# Mutational analysis of a minibinder against putative F-box/LRR-repeat protein 23

The target was putative F-box/LRR-repeat protein 23 from malvids, in a sequence that may represent a single domain. The site lay mainly near its N-terminus, where a helix, a strand and their flanking loops faced a 64-residue minibinder. All structures, and every gain, loss or lack of effect described here, were estimated by computation rather than measured.

Target sequence: MIISDEGLSEAASKLPFLEELEISICPISKHAVETIGRSCPLLRSFKFNLQRCKGYVCDDEAVAIAQTMPELRHLQLLGNGLTNEGLQAILDGCHHLEYLDLRQCFSVRLVGNLERRCVERMKNLRHPCDPPHDYEFSAEDLDFWFYPSD

Starting binder: NEEEEEEEEDIVLVIIRLKARKKKGERVTLVFKEPLRRKSPSYKSELASFILRAFRTAEEEQNQ

Predicted structure:
Amino acid sequence: MIISDEGLSEAASKLPFLEELEISICPISKHAVETIGRSCPLLRSFKFNLQRCKGYVCDDEAVAIAQTMPELRHLQLLGNGLTNEGLQAILDGCHHLEYLDLRQCFSVRLVGNLERRCVERMKNLRHPCDPPHDYEFSAEDLDFWFYPSD
Amino acid sequence: NEEEEEEEEDIVLVIIRLKARKKKGERVTLVFKEPLRRKSPSYKSELASFILRAFRTAEEEQNQ
């Protein structure tokens, strides 16, 4: 169930000044993620939210983000299937990351050195088991940005 | 309101939010929200069309 990479790749290549992108409830391939990262070098905020995927395990999108979006400051991966290895890759590749939301990332065990690394680097960190919202509001629509659960 | 609740459970709100710098230097924020019926046989094509339309609109705004 993958959206056509050709169409998305073409569209992303025409947006070199894209700074923030949120895609919610829309599975896109790792190739689409790679194309977005390579086409949009100014990208600083990426929100890629899926519905809960119990038992799904996949680091492909996390690795694509780590390899192609080094300037990210904000990353939200609600319901992503990444593991601790994918999270390590993101932390290694995204040196400027300061907001990280891992709610419903049930294959991440945020403990030990990995937890310490996240807590020390992030100004805002949402843990895998933190309470989720089932939908996302735009900041322009509501004052939701002033209601953190940290 | 059971009918409304059942429809709401089948409908997902797909959100694409973009922020880009325009040619003239200022920034534009575009928000696209589309309620789609995820169990519809046309869901995949509607989703693809929605995404491409959002990106195309963003391109048009960026080029102003």

The binder's first strand paired through backbone hydrogen bonds with target residues between F17 and S24, while its second helix lay across a largely hydrophobic surface including target I3, L8, L15 and C26. Each design introduced mutations into the template, meaning the best binder obtained up to that point.

## E59→N

The first design shortened and neutralized E59, a residue of the binder's second helix that rested against target K14. The mutation was predicted to be tolerated, and the template stayed unchanged. N59 kept the contact and added a hydrogen bond to the K14 backbone, suggesting that a negative charge was dispensable here.

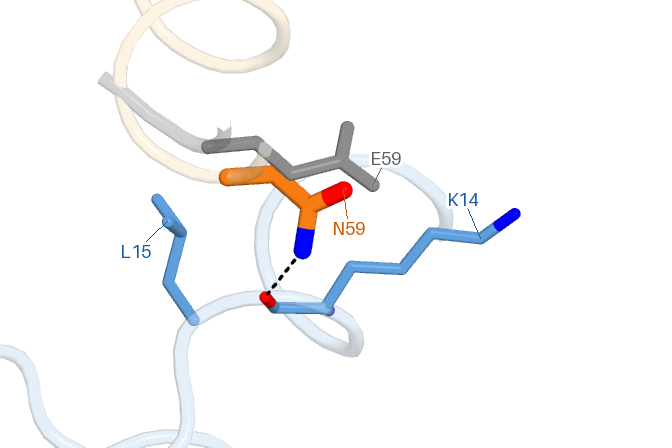
E59→N beside target K14 and L15, with the old side chain in gray, the new one in orange and target residues in blue. Only one of the repeated predictions is pictured each time, with dashes for its possible hydrogen bonds; some don't hold up in repeat predictions, and the text doesn't count them.

## R17→Y

In the binder's first strand, R17 formed a salt bridge with target E20 and a backbone hydrogen bond with target E22. Its replacement by tyrosine was predicted to be severely damaging. The binder could no longer be placed reliably, perhaps because a neutral ring suited this acidic strand less well than a flexible, positive side chain.

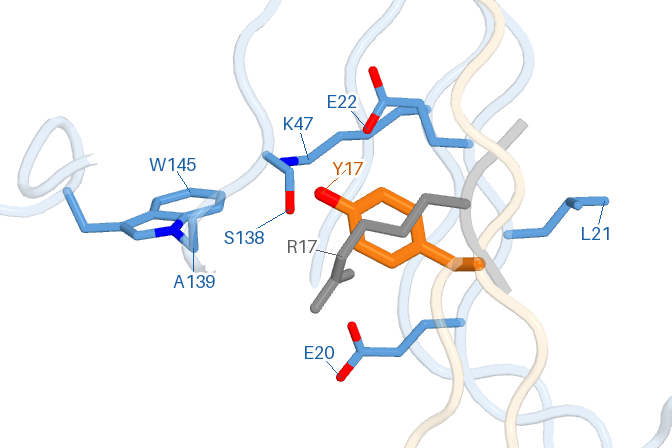
R17→Y, overlaid on the template's pose, with target residues including E20, L21 and E22.

## L47→P

Proline was substituted for L47, which contacted target I3 and C26 from the binder's second helix. The predicted effect was damaging, and no well-defined complex emerged. Proline lacks the amide hydrogen used in helical bonding, so it probably disturbed the helix as well as removing hydrophobic bulk.

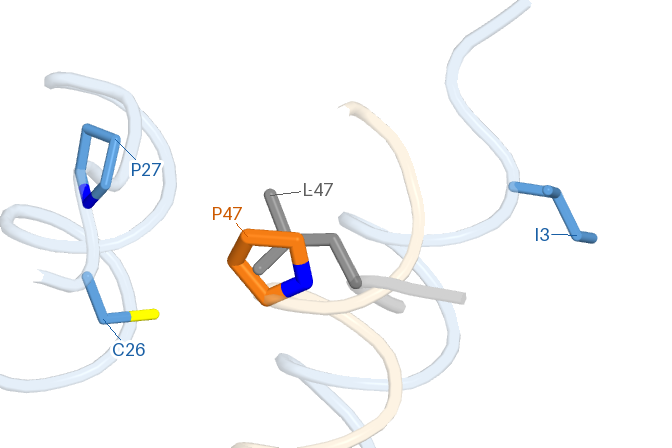
L47→P with target I3, C26 and P27.

## R17→L, R21→N, L52→Q and E59→I

This design replaced the binder's strand residues R17 and R21, salt-bridged to target E20 and E19 respectively, and its helix residues L52 and E59, which touched target G7 and K14. Together the mutations were predicted to be strongly damaging. The binding arrangement became uncertain. Loss of positive charge opposite the glutamates was a plausible cause, although the individual effects could not be separated.

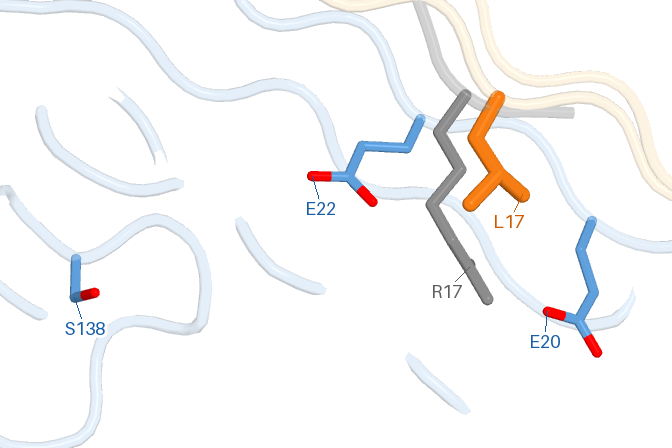
R17→L with target E20, E22 and S138.

## R21→M

Here R21 alone was changed, at a binder position that made a backbone hydrogen bond to target F17 besides its salt bridge with target E19. Methionine was predicted to be damaging. No dependable pose was obtained, but the result suggested that a long side chain without charge was an inadequate substitute in this template.

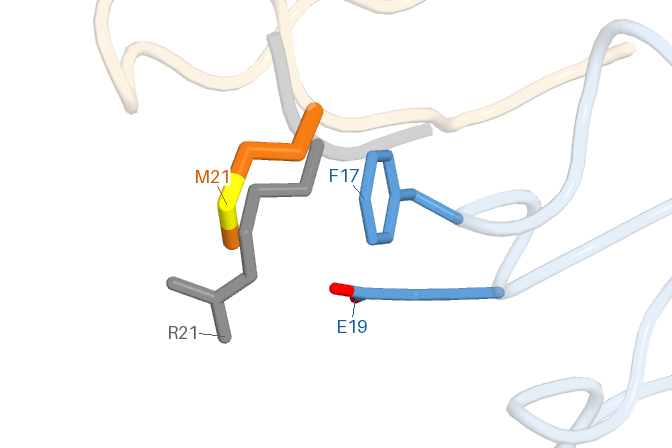
R21→M beside target F17 and E19.

## A20→M

The neighbouring binder residue, A20, presented only a methyl group to target L18. Extending it to methionine was predicted to be highly advantageous, and this design became the template. M20 contacted the same leucine, so the gain probably came from a flexible, nonpolar side chain filling the space around it more completely.

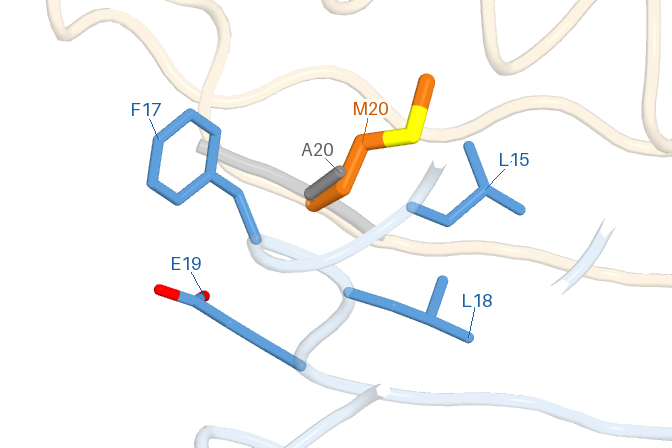
A20→M among target L15, F17, L18 and E19.

## L47→M

In the new template, binder L47 lay against target C26. Methionine at this position was predicted to be advantageous and was carried forward. M47 retained that contact, while binder V14 gained one with target I25 and binder F50 with target C26. The unbranched side chain may have allowed strand and helix to settle more closely around this target loop.

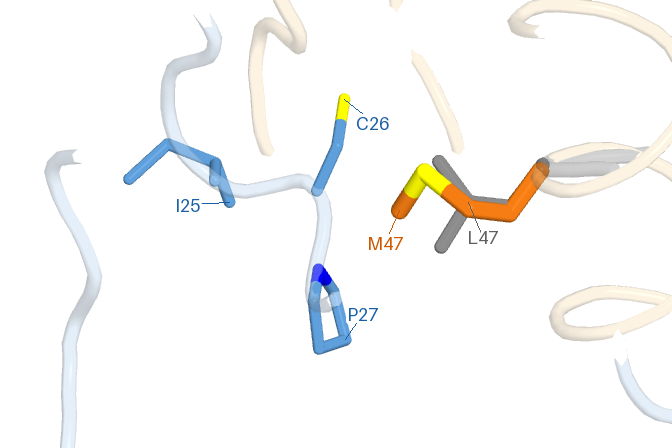
L47→M with target I25, C26 and P27, the earlier binder overlaid on the new pose.

## F55→L

Leucine next replaced F55, whose ring projected from the binder's second helix among target L8, A11, A12, L15 and L21. The mutation was predicted to be very damaging. L55 reached only L8 and A11, and binder V14, A48 and F50 also lost their contacts. Binder R21 regained a salt bridge with target E19, but binder R27 approached the like-charged target R44. Leucine appeared too small to fill the hydrophobic patch and keep the helix seated.

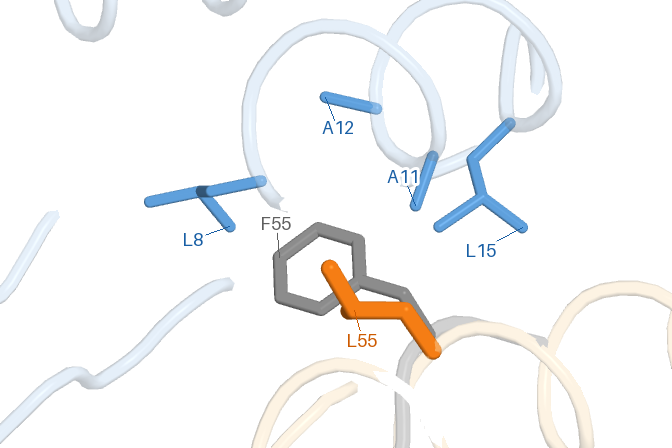
F55→L with target L8, A11, A12 and L15, the earlier binder overlaid on the new pose.

## V14→P

V14, early in the binder's first strand and touching target I25 and C26, was mutated to proline. The change was predicted to be advantageous and entered the template. P14 itself only grazed target S24, I25 and C26, but binder I16, M47 and I51 gained contacts with target C26, P27 and L8 respectively. Proline's restricted backbone may have helped to position these other residues.

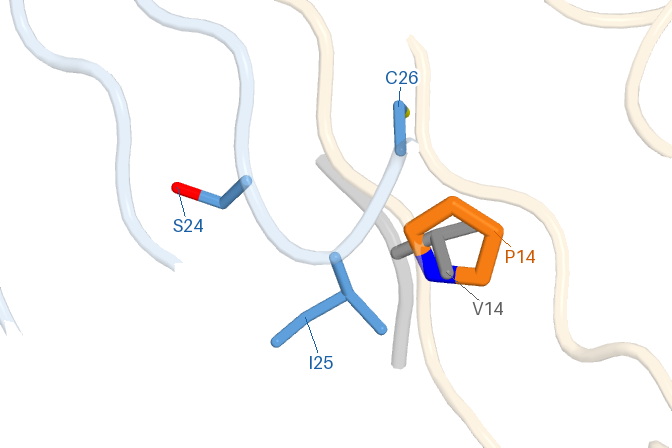
V14→P near target S24, I25 and C26.

## K44→Y

K44, in the binder's second helix, leaned on target M1. Tyrosine in its place was predicted to be severely damaging and left the binder's position unresolved. A rigid ring may have fitted poorly against the target's N-terminus, although the original contact hardly explained so large an effect.

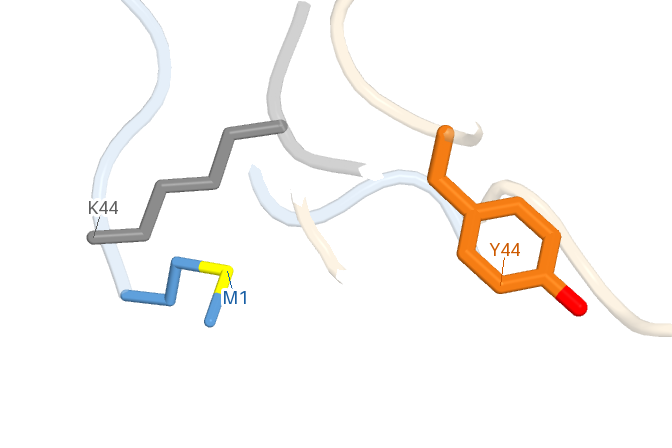
K44→Y, overlaid on the template's pose, beside target M1.

## L52→R

A charge was introduced at L52, which covered target G7 from the binder's second helix. Arginine was predicted to be tolerated but was not retained. R52 found no stable partner, and the design lost both the hydrogen bond from binder R38 to target Q51 and the contact between binder F55 and target A12. These interactions therefore seemed to contribute little.

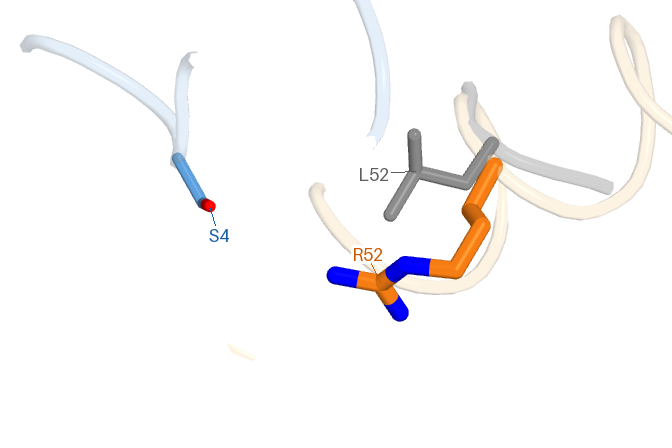
L52→R near target S4, the earlier binder overlaid on the new pose.

## E46→R

This mutation reversed the charge of E46, a binder helix residue with no persistent target contact. Its predicted effect was neutral, leaving the template as it was. R46 likewise did not engage the target, which probably explained the tolerance, and the bond from binder R38 to target Q51 again disappeared without evident cost.

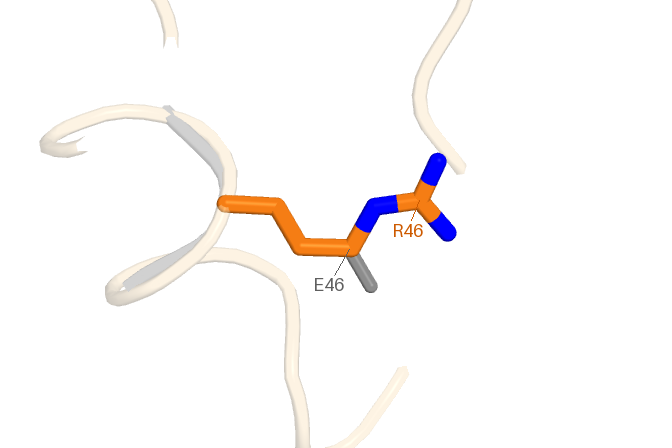
E46→R, with the earlier binder overlaid on the new pose and no target residue near enough to draw.

## A48→S

Serine added a hydroxyl group to binder A48, a helix residue that touched target I3. The mutation was predicted to be tolerated, and the template was kept. S48 only brushed target I3 and S4, suggesting that a small polar group could be accommodated without contributing much in this setting.

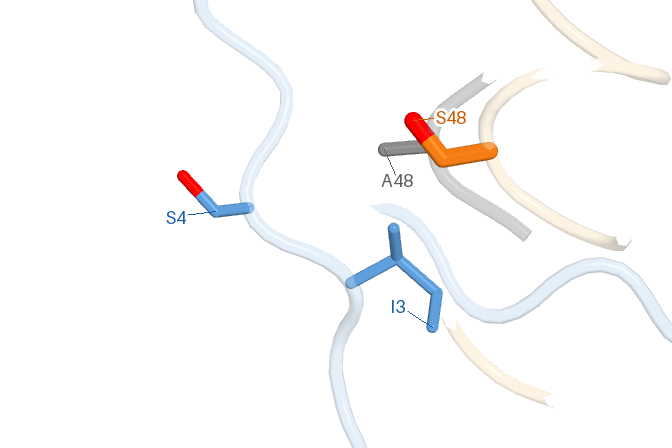
A48→S beside target I3 and S4.

## P14→V, R17→L, R56→K and E59→R

In the binder's strand, this design reverted P14, which skimmed target S24 to C26, and replaced R17, whose backbone bonded to target E22. In the helix it changed R56, which had no steady partner, and E59, next to target K14. The combination was predicted to be highly damaging and yielded no trustworthy pose. Likely contributors included the loss of the favourable proline and the removal of R17, which had also featured in earlier setbacks.

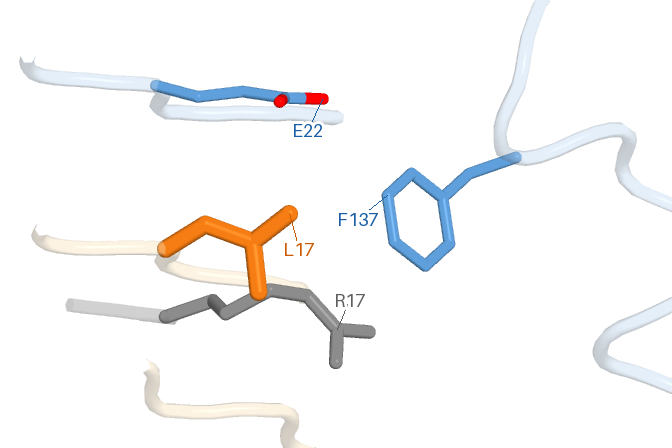
R17→L with target E22 and F137.

## V12→Y, P14→L, I15→W and Q62→F

Larger side chains replaced binder V12 and P14, both near target I25, along with I15, backbone-bonded to target S24. The design also changed binder Q62, which hydrogen-bonded to the target K14 backbone and contacted target L15 and F17. A strongly damaging effect was predicted.

The new residues did find partners on the target: Y12 met I25 and Q51, L14 met I25 and C26, W15 met S24 and F137, and F62 kept F17. However, the binder shifted, losing the hydrogen bonds from its positions 21, 38 and 62 and the contact between its I16 and target C26. The added bulk may have gained local packing at the expense of overall fit.

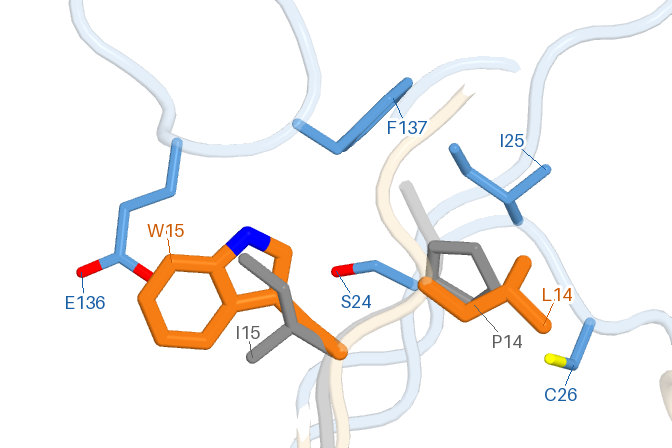
I15→W and P14→L with target S24, I25, C26, E136 and F137, the earlier binder overlaid on the new pose.

## S42→K

S42 occupied a binder loop and made no lasting contact with the target. Lysine was predicted to be tolerated there and was not adopted. K42 also remained unengaged, consistent with a position outside the interface.

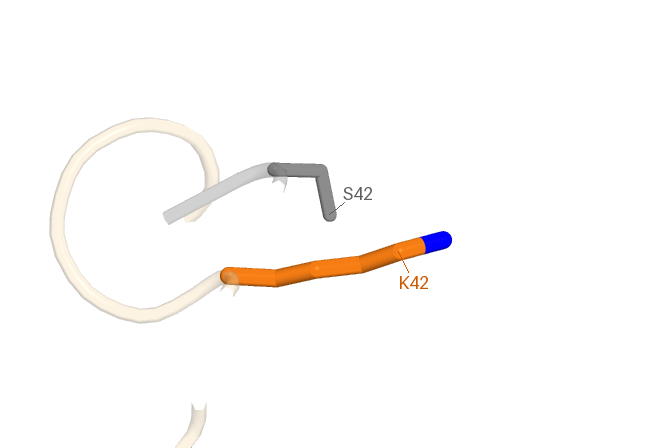
S42→K, with no target residue close enough to be shown.

## L52→I

Binder L52, still over target G7, was exchanged for its β-branched isomer. The predicted outcome was neutral, so the template stood. I52 touched target L8 as well as G7, while binder R38 lost its bond to target Q51. As with arginine, the identity of this side chain appeared to matter little.

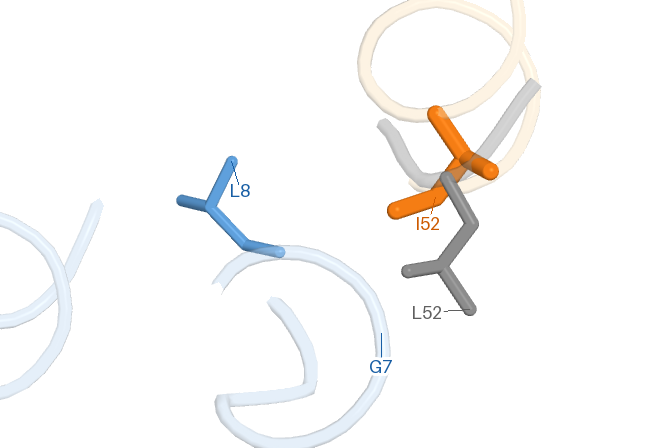
L52→I against target G7 and L8.

## M47→L, A48→S, I51→A and E59→V

These mutations all fell in the binder's second helix, where M47 contacted target C26 and P27, A48 target I3, I51 target L8 and C26, and E59 target K14. The set was predicted to be advantageous and was taken into the template.

L47 now lay against target I3 and C26, S48 hydrogen-bonded to the target S4 backbone, and V59 engaged target A11, K14 and L15. A51 made only glancing contact with target I3 and L8, while binder P14 and K44 gained packing against target I25 and I3 respectively. A smaller residue at position 51 may have let the helix settle, with valine extending its hydrophobic face. No single mutation could be credited, and A48→S alone had been neutral.

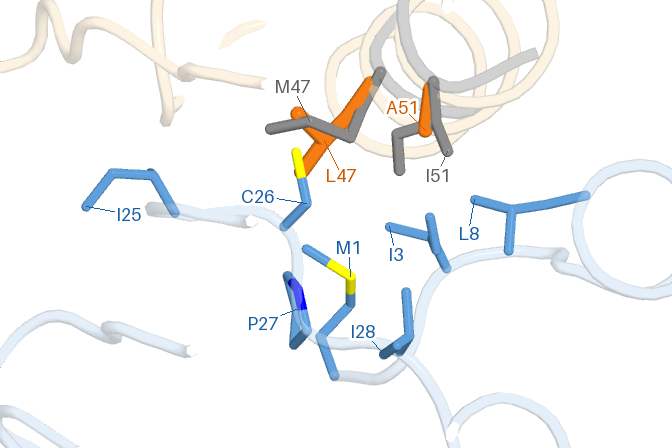
M47→L and I51→A with target residues including I3, L8, C26 and P27.

## M20→W, F50→H, A58→I and Q62→S

This design enlarged binder M20 and A58, which touched target L18 and L15 respectively. It also placed a more polar ring at binder F50, beside target C26, and shortened binder Q62, which contacted target K14, L15 and F17. The mutations were predicted to be severely damaging, and no reliable complex was modelled. Crowding around the target leucines and the shorter reach of serine were possible causes that could not be distinguished.

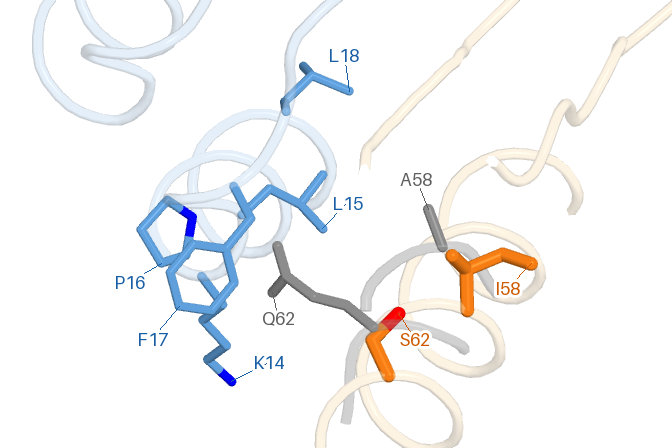
Q62→S and A58→I, overlaid on the template's pose, with target K14, L15, P16, F17 and L18.

## The resulting binder: V14→P, A20→M, A48→S, I51→A and E59→V

The best design overall was the one produced by M47→L, A48→S, I51→A and E59→V. It retained A20→M and V14→P, while position 47 had returned to its original leucine. Relative to the starting binder, these changes were predicted to be highly advantageous, and the interface was modelled with confidence.

Final binder: NEEEEEEEEDIVLPIIRLKMRKKKGERVTLVFKEPLRRKSPSYKSELSSFALRAFRTAVEEQNQ

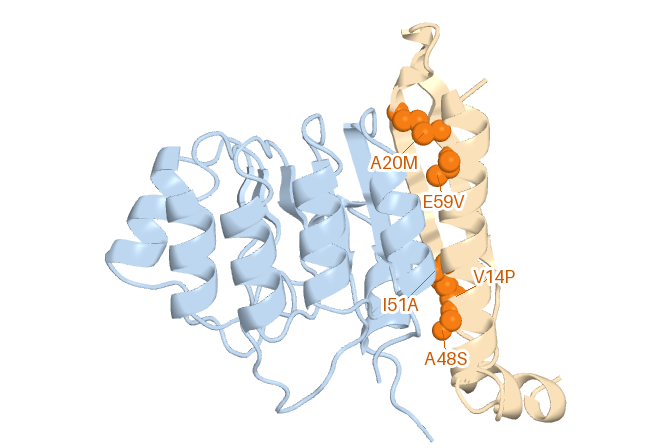
The final complex, with the target in pale blue, the binder in pale orange and side chains that differ from the start as orange spheres.

The predictions favoured a binder whose strand paired with the target between F17 and S24 and offered positive side chains to target E19 and E20. Binder R17, K19 and R27 supplied the final salt bridges, and R21 was also best left in place. On the nonpolar side of that strand, binder L18 and M20 covered target L18, with methionine much preferred to alanine, while proline was favoured over valine at position 14.

In the binder's helix, the predictions favoured a large aromatic side chain at position 55, among target L8, L15 and L21, together with lysine at 44 and leucine or methionine at 47. Small residues at 48 and 51 and valine at 59 were favoured as part of a set, and Q62 contributed a hydrogen bond to the target backbone. Binder positions 42, 46 and 52 were permissive. The changes to avoid were removal of the strand arginines, proline at 47, tyrosine at 44, a smaller side chain at 55, and the simultaneous addition of several bulky residues to the interface.